Interviewer: How does an antibody grip a helical surface where arginines and glutamines surround a few small hydrophobic patches? The target is a BamD-like domain-containing outer membrane lipoprotein from a Myxococcales bacterium.

The target sequence is: MGDELRAELVLIGKARRALQADDPQRALELLDAHARAFPQGQMREDRQVLRIEALCAADKGQQARAEARQLLRTYPGSAHAGRVREACPTR

The starting Fv is: VH: QVQLQQSGAELAKPGASVNLSCKASGYTFTDNLIHWVKQRPGQGLEWIGYISPENGYASYNQQFKDKATLTADKSSSTAYMQLSRLTYEDSSVYYCARETLIPENNYHVLDVWGTGTTVTVSS VL: DVLMTQIPLSLPVSLGDQASISCRSSQNYNDDDDNNFIEWYLQKPGQSPKLLIYKASNRFSGVPDRFSGSGSGTDFTLKISRVEAEDLGVYYCFQSDLEIDTFGSGTKLEIK

Backbone model:
Amino acid sequence: MGDELRAELVLIGKARRALQADDPQRALELLDAHARAFPQGQMREDRQVLRIEALCAADKGQQARAEARQLLRTYPGSAHAGRVREACPTR
Amino acid sequence: QVQLQQSGAELAKPGASVNLSCKASGYTFTDNLIHWVKQRPGQGLEWIGYISPENGYASYNQQFKDKATLTADKSSSTAYMQLSRLTYEDSSVYYCARETLIPENNYHVLDVWGTGTTVTVSS
Amino acid sequence: DVLMTQIPLSLPVSLGDQASISCRSSQNYNDDDDNNFIEWYLQKPGQSPKLLIYKASNRFSGVPDRFSGSGSGTDFTLKISRVEAEDLGVYYCFQSDLEIDTFGSGTKLEIK
């Protein structure tokens, strides 16, 4: 259990740093790797938030907004809700 | 058998408040959002908002933010909508509806509806 | 805010006719791939609304196959291949965006 969460945090941390370094394609690759390894992992909400941000940074704004909708319905009142709403402003 | 049982008709005076109830049965109440919908006589449907019974979070149509307050009571499996400062325009049938996930499509729908509560605002 | 416009407002038919109802969104919240967040509901006289179609083209459980949905972007269509008496009522399209939902204006399907 602790080992699984630690492995999740390594992948999520790498994805966050890739996005901070303006490399959204690398972030998406790392987030996809997390999804394959830990589909029901404890960091799955954080993965989805970072994925939305990375999609927007990769000029995939419509996909980012579609995934934001699903996240907000899956996690109503999420602490990340403001971040998700603002991740990819439309128009 | 999933059901939403709505409270009976309400007669109220302008300026008053009413509290409408929507009692859920046949499923785990906290698993699903509950939506509320207004329909004036002879008119179309207007979406009011939804509430998460799990944590009390609610999302509102902008037009209803100052009119409707959504709450939920886990112990009675009942969602509530309070309508405040009633006017004649609030005379309507009000529906509650359950949102559920269709897992095959990862898609949320309104699959079960209550029978509606009629609110009449009259002097 | 999103406006969902339905055409026509009233659609008189004879039983057995094909019927076609259009829904147009003022904003495109859906992409062209598979993120069509459009549903169709039917409200029969004196009844609560019931789900017919979700995700633009999928029939909900128990809905007869004479109902079909199509479209993408801002333009969506509901078709009934052979109208039966039980199909009469008001049809609403419904769109979701993030935490906000919107019903269309409604189309009344009625006998000529």

Designer: It has to balance charge pairing, hydrogen bonding and fit. Every structure and outcome here is a computational prediction, not a measurement. Numbering is sequential along each chain; antibody residues carry VH or VL, and unprefixed residues are the target's.

Interviewer: Would VL Ser96Gln, in CDR-L3, hurt how this binder sticks?

Designer: No, it likely has no real predicted effect. Serine hydrogen-bonds to Arg69 and packs against it, while the longer glutamine only grazes Arg69 and Arg73. That bond appears dispensable. The parent sequence stays.

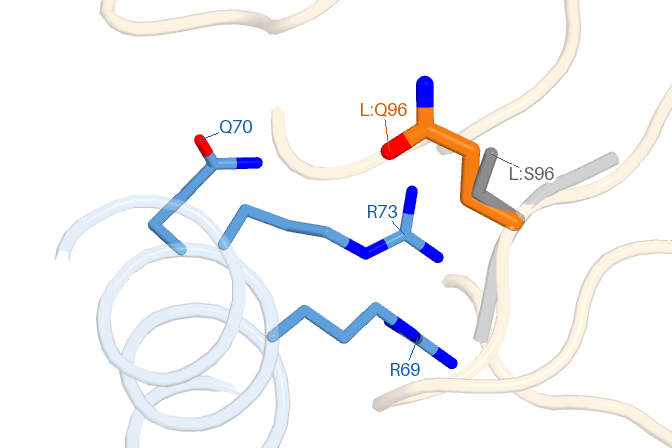
VL Ser96Gln beside Arg69, Gln70 and Arg73, with the old side chain gray, the new one orange and target residues blue. Throughout, dashed lines are the polar contacts of just the one model drawn; some don't hold up in repeat predictions, and the text doesn't count them.

Interviewer: Does VL Glu99Asp + Ile100Thr, further along that loop, push affinity up or down?

Designer: Down, by prediction, so both are dropped. The shorter aspartate keeps the salt bridge to Arg85 but leaves Leu72. Threonine gives up a faint touch on Arg73, and VL Leu98 loses its backbone hydrogen bond to that arginine. Either mutation could be responsible.

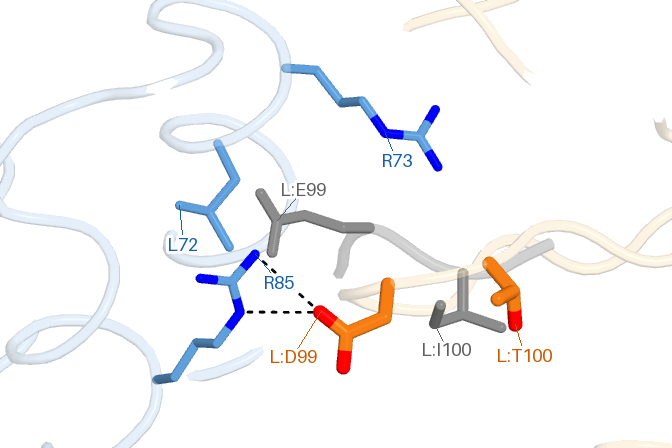
VL Glu99Asp + Ile100Thr with Leu72, Arg73 and Arg85.

Interviewer: Say whether VL Ser96Gln + Glu99Asp raises binding.

Designer: It doesn't; predicted binding falls, and the parent stands. Glutamine settles against Arg73, VH Tyr50 comes off it, and aspartate again misses Leu72. Since glutamine alone is neutral, aspartate is the likelier cause in this background.

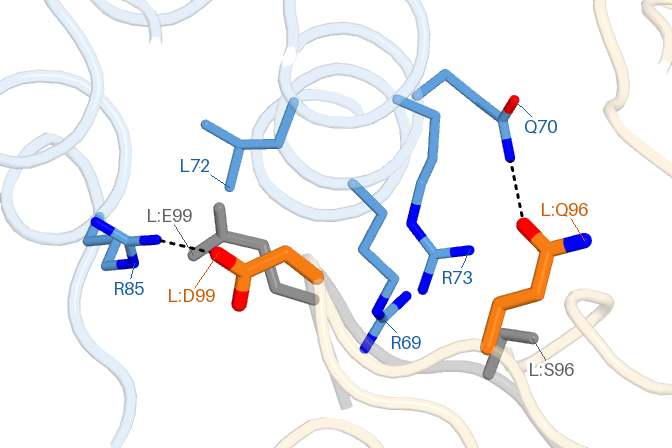
VL Ser96Gln + Glu99Asp with Arg69, Gln70, Leu72, Arg73 and Arg85.

Interviewer: Label VH His108Tyr + VL Ser96Glu + VL Leu98Tyr as gain, loss or neutral.

Designer: A large predicted loss, and discarded. In the parent, VH His108 in CDR-H3 rests on Arg73, and VL Leu98 nestles among Arg65, Ala68, Arg69 and Leu72. The variant has no reliable bound arrangement. Larger rings might crowd the interface, but no single mutation can be blamed.

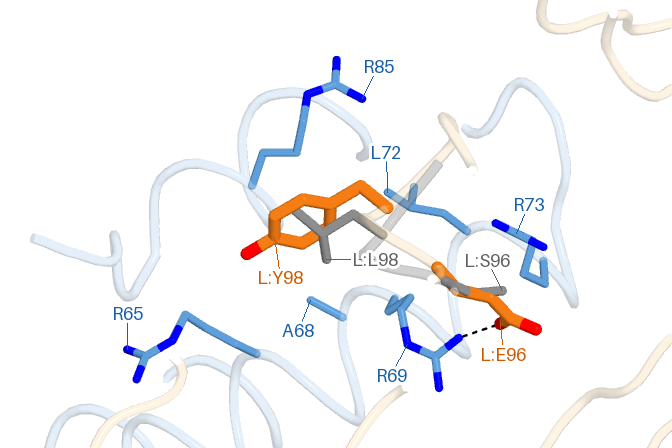
VL Leu98Tyr + Ser96Glu with Arg65, Ala68, Arg69, Leu72, Arg73 and Arg85.

Interviewer: Would VH Ala58Thr + VL Ile100Leu hurt?

Designer: No real effect is predicted, so neither is kept. VH position 58, in CDR-H2, makes no lasting contact either way, and leucine brushes Arg73 just as isoleucine does.

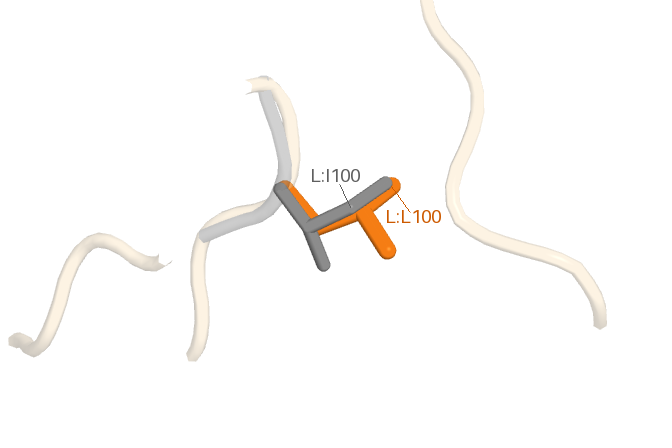
VL Ile100Leu, with no target residue near enough to draw.

Interviewer: What's your opinion of VL Tyr29Phe + Asn30Gly + Asn36Ala, in CDR-L1: affinity up or down?

Designer: Up, as modelled, and this becomes the parent sequence. The ring's faint contact moves from Arg65 to Gln62, VL position 30 still skims Gln62, and VL position 36 stays clear of the target. These contacts don't explain the gain; shedding polar groups may let the loop sit differently.

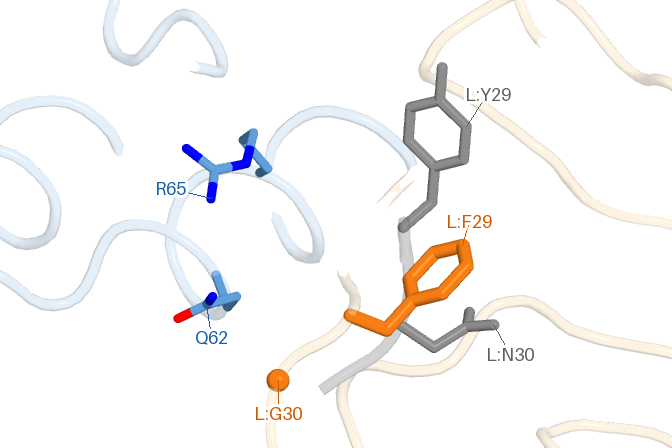
VL Tyr29Phe + Asn30Gly near Gln62 and Arg65.

Interviewer: Does VL Phe37Asp + Ser96Gln raise binding?

Designer: It does in the prediction, and both carry forward. In CDR-L1, phenylalanine lies on Ala66 and Arg69; aspartate instead salt-bridges Arg69 and hydrogen-bonds to Gln70. Glutamine also bonds to Gln70. VH Leu33 and VH Glu99 gain packing on Arg73, and VH Tyr107 on Gln70, though VH Tyr57 and VH Asn106 lose hydrogen bonds. Polar partners plausibly suit this polar stretch, but the credit belongs to the pair.

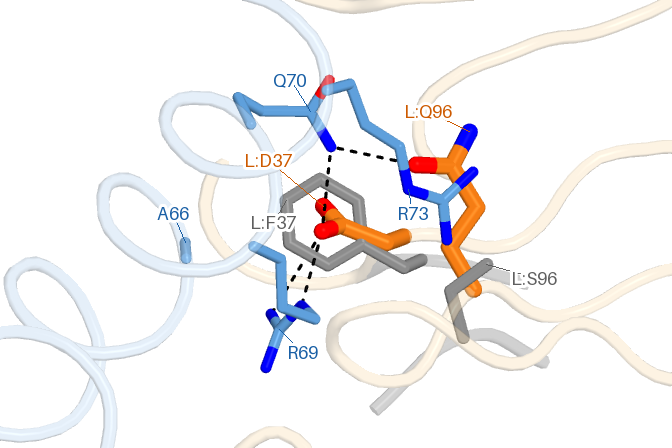
VL Phe37Asp + Ser96Gln with Ala66, Arg69, Gln70 and Arg73.

Interviewer: Gain, loss or neutral for VL Asp37Gly?

Designer: A predicted gain, giving a new parent. Glycine surrenders the salt bridge and hydrogen bond and hardly reaches Arg69, while VH Tyr50 and VL Leu98 lose some packing. So the salt bridge is not essential. I infer that room or backbone freedom matters more here than charge.

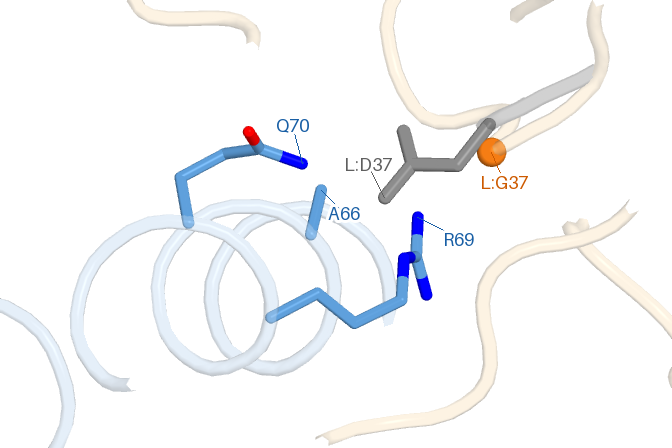
VL Asp37Gly with Ala66, Arg69 and Gln70.

Interviewer: Would VL Asn35Tyr + Gln96Glu hurt?

Designer: Yes, it's predicted to hurt, so the parent stays. Tyrosine preserves asparagine's packing on Gln62, Gln63 and Ala66 and its backbone bond to Arg69. Glutamate holds Gln70 but loses Arg73, despite their opposite charges. That may be the cost, though the mutations aren't separated.

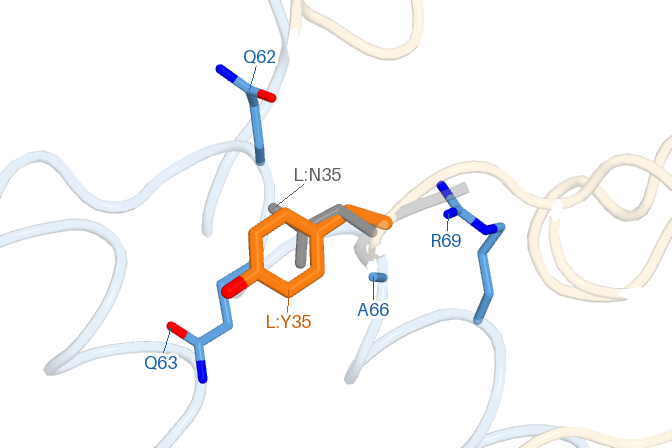
VL Asn35Tyr with Gln62, Gln63, Ala66 and Arg69.

Interviewer: Does VL Asn35Asp move affinity up or down?

Designer: Neither direction, the prediction suggests, and it isn't kept. Aspartate loses Ala66 but retains Gln62, Gln63 and the bond to Arg69. That bond uses the backbone, which may explain the tolerance.

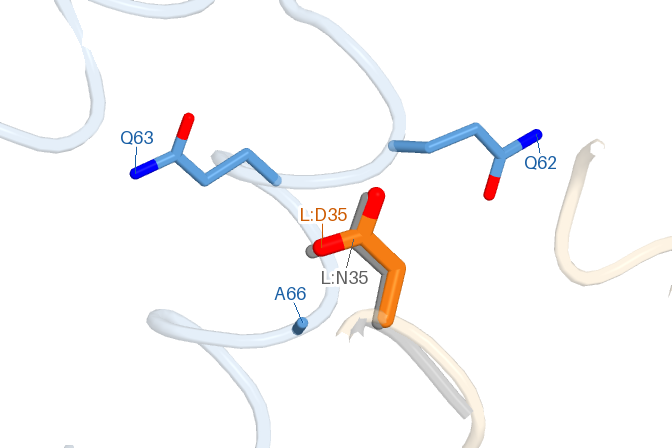
VL Asn35Asp with Gln62, Gln63 and Ala66.

Interviewer: Say whether VH Glu99Asp + Asn105Gln, in CDR-H3, raises binding.

Designer: It does, computationally, and both join the parent sequence. Glutamate packs on Arg73 and salt-bridges it, whereas aspartate scarcely reaches it. VH position 105 has no stable contact before or after, and VH His108 loses a hydrogen bond to Gln70. The contacts don't account for the gain, though VL Asp101 offers Arg73 another acidic partner.

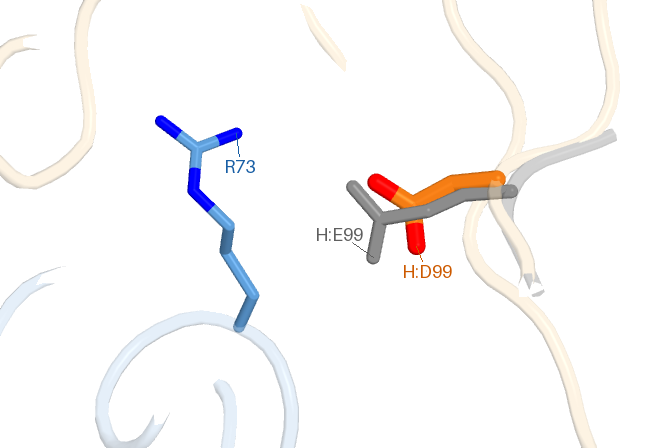
VH Glu99Asp beside Arg73.

Interviewer: How would you label VL Ile100Thr alone?

Designer: Neutral, as predicted, and left out. The light touch on Arg73 disappears, and its neighbours trade contacts: VL Gln96 and VL Leu98 lose hydrogen bonds to Arg73, while VL Asp97 gains one through its backbone. Those exchanges may cancel.

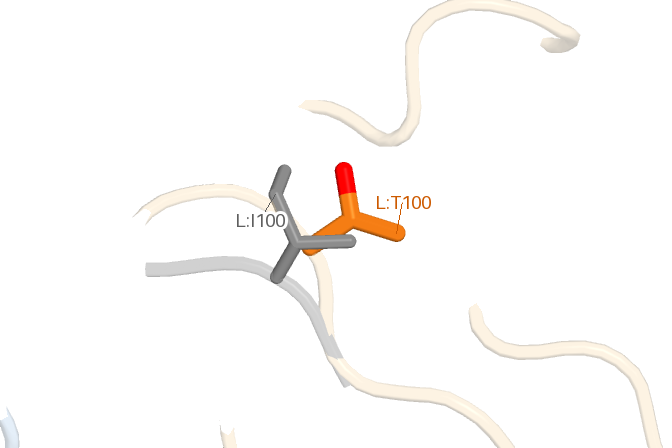
VL Ile100Thr, with no target residue within drawing range.

Interviewer: Would VH Leu33Asn + VL Asn35Asp + VL Glu99Asp hurt?

Designer: No, the modelled effect is negligible, and the parent stands. In CDR-H1, asparagine exchanges leucine's packing on Arg73 and Pro76 for a hydrogen bond to Arg73's backbone. VL Asp35 leaves Ala66, and VL Asp99 leaves Leu72 while holding Arg85. Losing Leu72 packing is therefore not always costly overall.

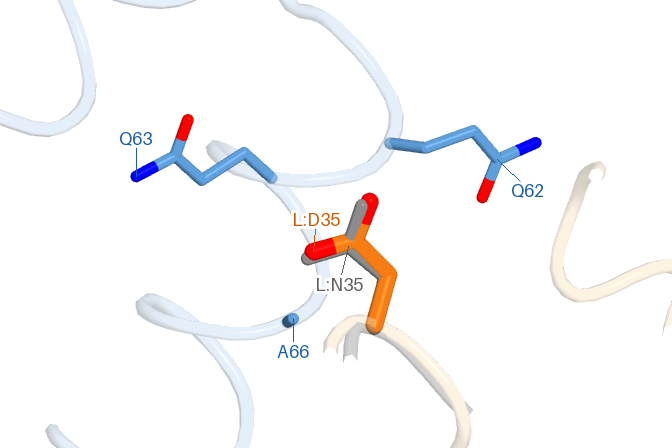
VL Asn35Asp with Gln62, Gln63 and Ala66.

Interviewer: Up or down for VH Tyr107Leu + VL Gly30Asp?

Designer: Down, in the prediction, so neither is kept. Leucine barely reaches Gln70, where tyrosine packs. Aspartate skims Gln62 as glycine does, but VL Asn35 loses its packing there, and CDR-L3 contacts shift. The missing ring or the added charge could be responsible.

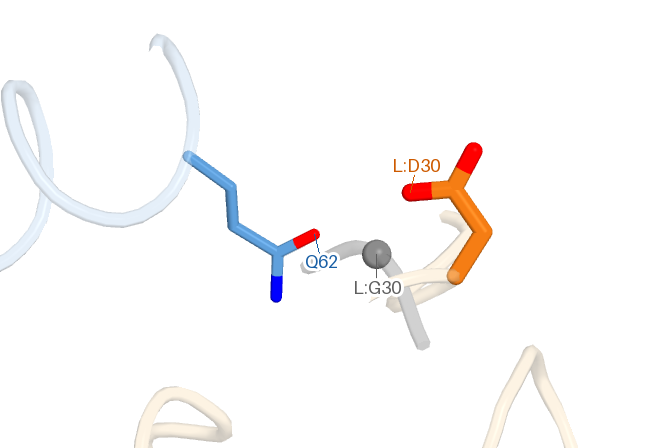
VL Gly30Asp near Gln62.

Interviewer: Does VL Glu99Asp + Ile100Val raise binding?

Designer: It doesn't; predicted binding is flat, and the parent stays. Here aspartate keeps both Leu72 and Arg85, and valine grazes Arg73 like isoleucine, so little changes.

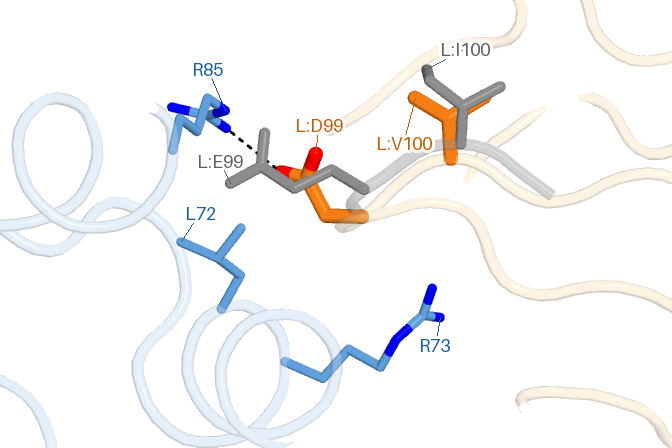
VL Glu99Asp + Ile100Val with Leu72, Arg73 and Arg85.

Interviewer: Which design comes out best?

Designer: The one carrying VH Glu99Asp + Asn105Gln and VL Tyr29Phe + Asn30Gly + Asn36Ala + Phe37Gly + Ser96Gln. Its modelled interface is confident, and it is predicted to bind far better than the start.

Its sequence is: VH: QVQLQQSGAELAKPGASVNLSCKASGYTFTDNLIHWVKQRPGQGLEWIGYISPENGYASYNQQFKDKATLTADKSSSTAYMQLSRLTYEDSSVYYCARDTLIPEQNYHVLDVWGTGTTVTVSS VL: DVLMTQIPLSLPVSLGDQASISCRSSQNFGDDDDNAGIEWYLQKPGQSPKLLIYKASNRFSGVPDRFSGSGSGTDFTLKISRVEAEDLGVYYCFQQDLEIDTFGSGTKLEIK

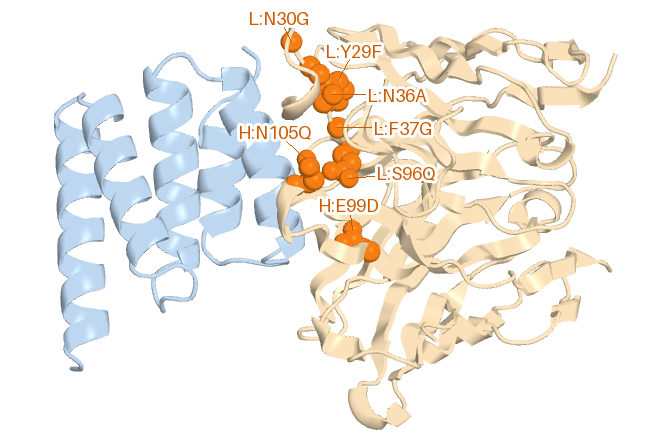
The whole final complex, with the target pale blue, the binder pale orange and side chains that differ from the start as orange spheres.

Interviewer: What does this target want from a binder?

Designer: The predictions favor surrounding Gln70 and Arg73 with mixed chemistry: an amide at VL Gln96, an acid at VL Asp101, rings at VH Tyr107 and VH His108, and packing from VH Leu33. On one side, VL Asn35 covers Gln62, Gln63 and Ala66, while VL Phe29 meets Arg69. On the other, VH Ser52, VH Asn55 and VH Tyr57 hold the Pro76 loop. Leu72 takes hydrophobic contact from VL Leu98, and Arg85 an acid at VL position 99, where glutamate is safer than aspartate.

They also favor glycine at VL position 37 and, as a group, less polar residues at VL positions 29, 30 and 36. Avoid adding acids merely because the target is rich in arginine, since two predicted gains come with the loss of a salt bridge. Be wary of glutamate at VL position 96, tyrosine at VL position 98 or VH position 108, and VH Tyr107Leu + VL Gly30Asp, although these fare poorly in combination and are never tried alone.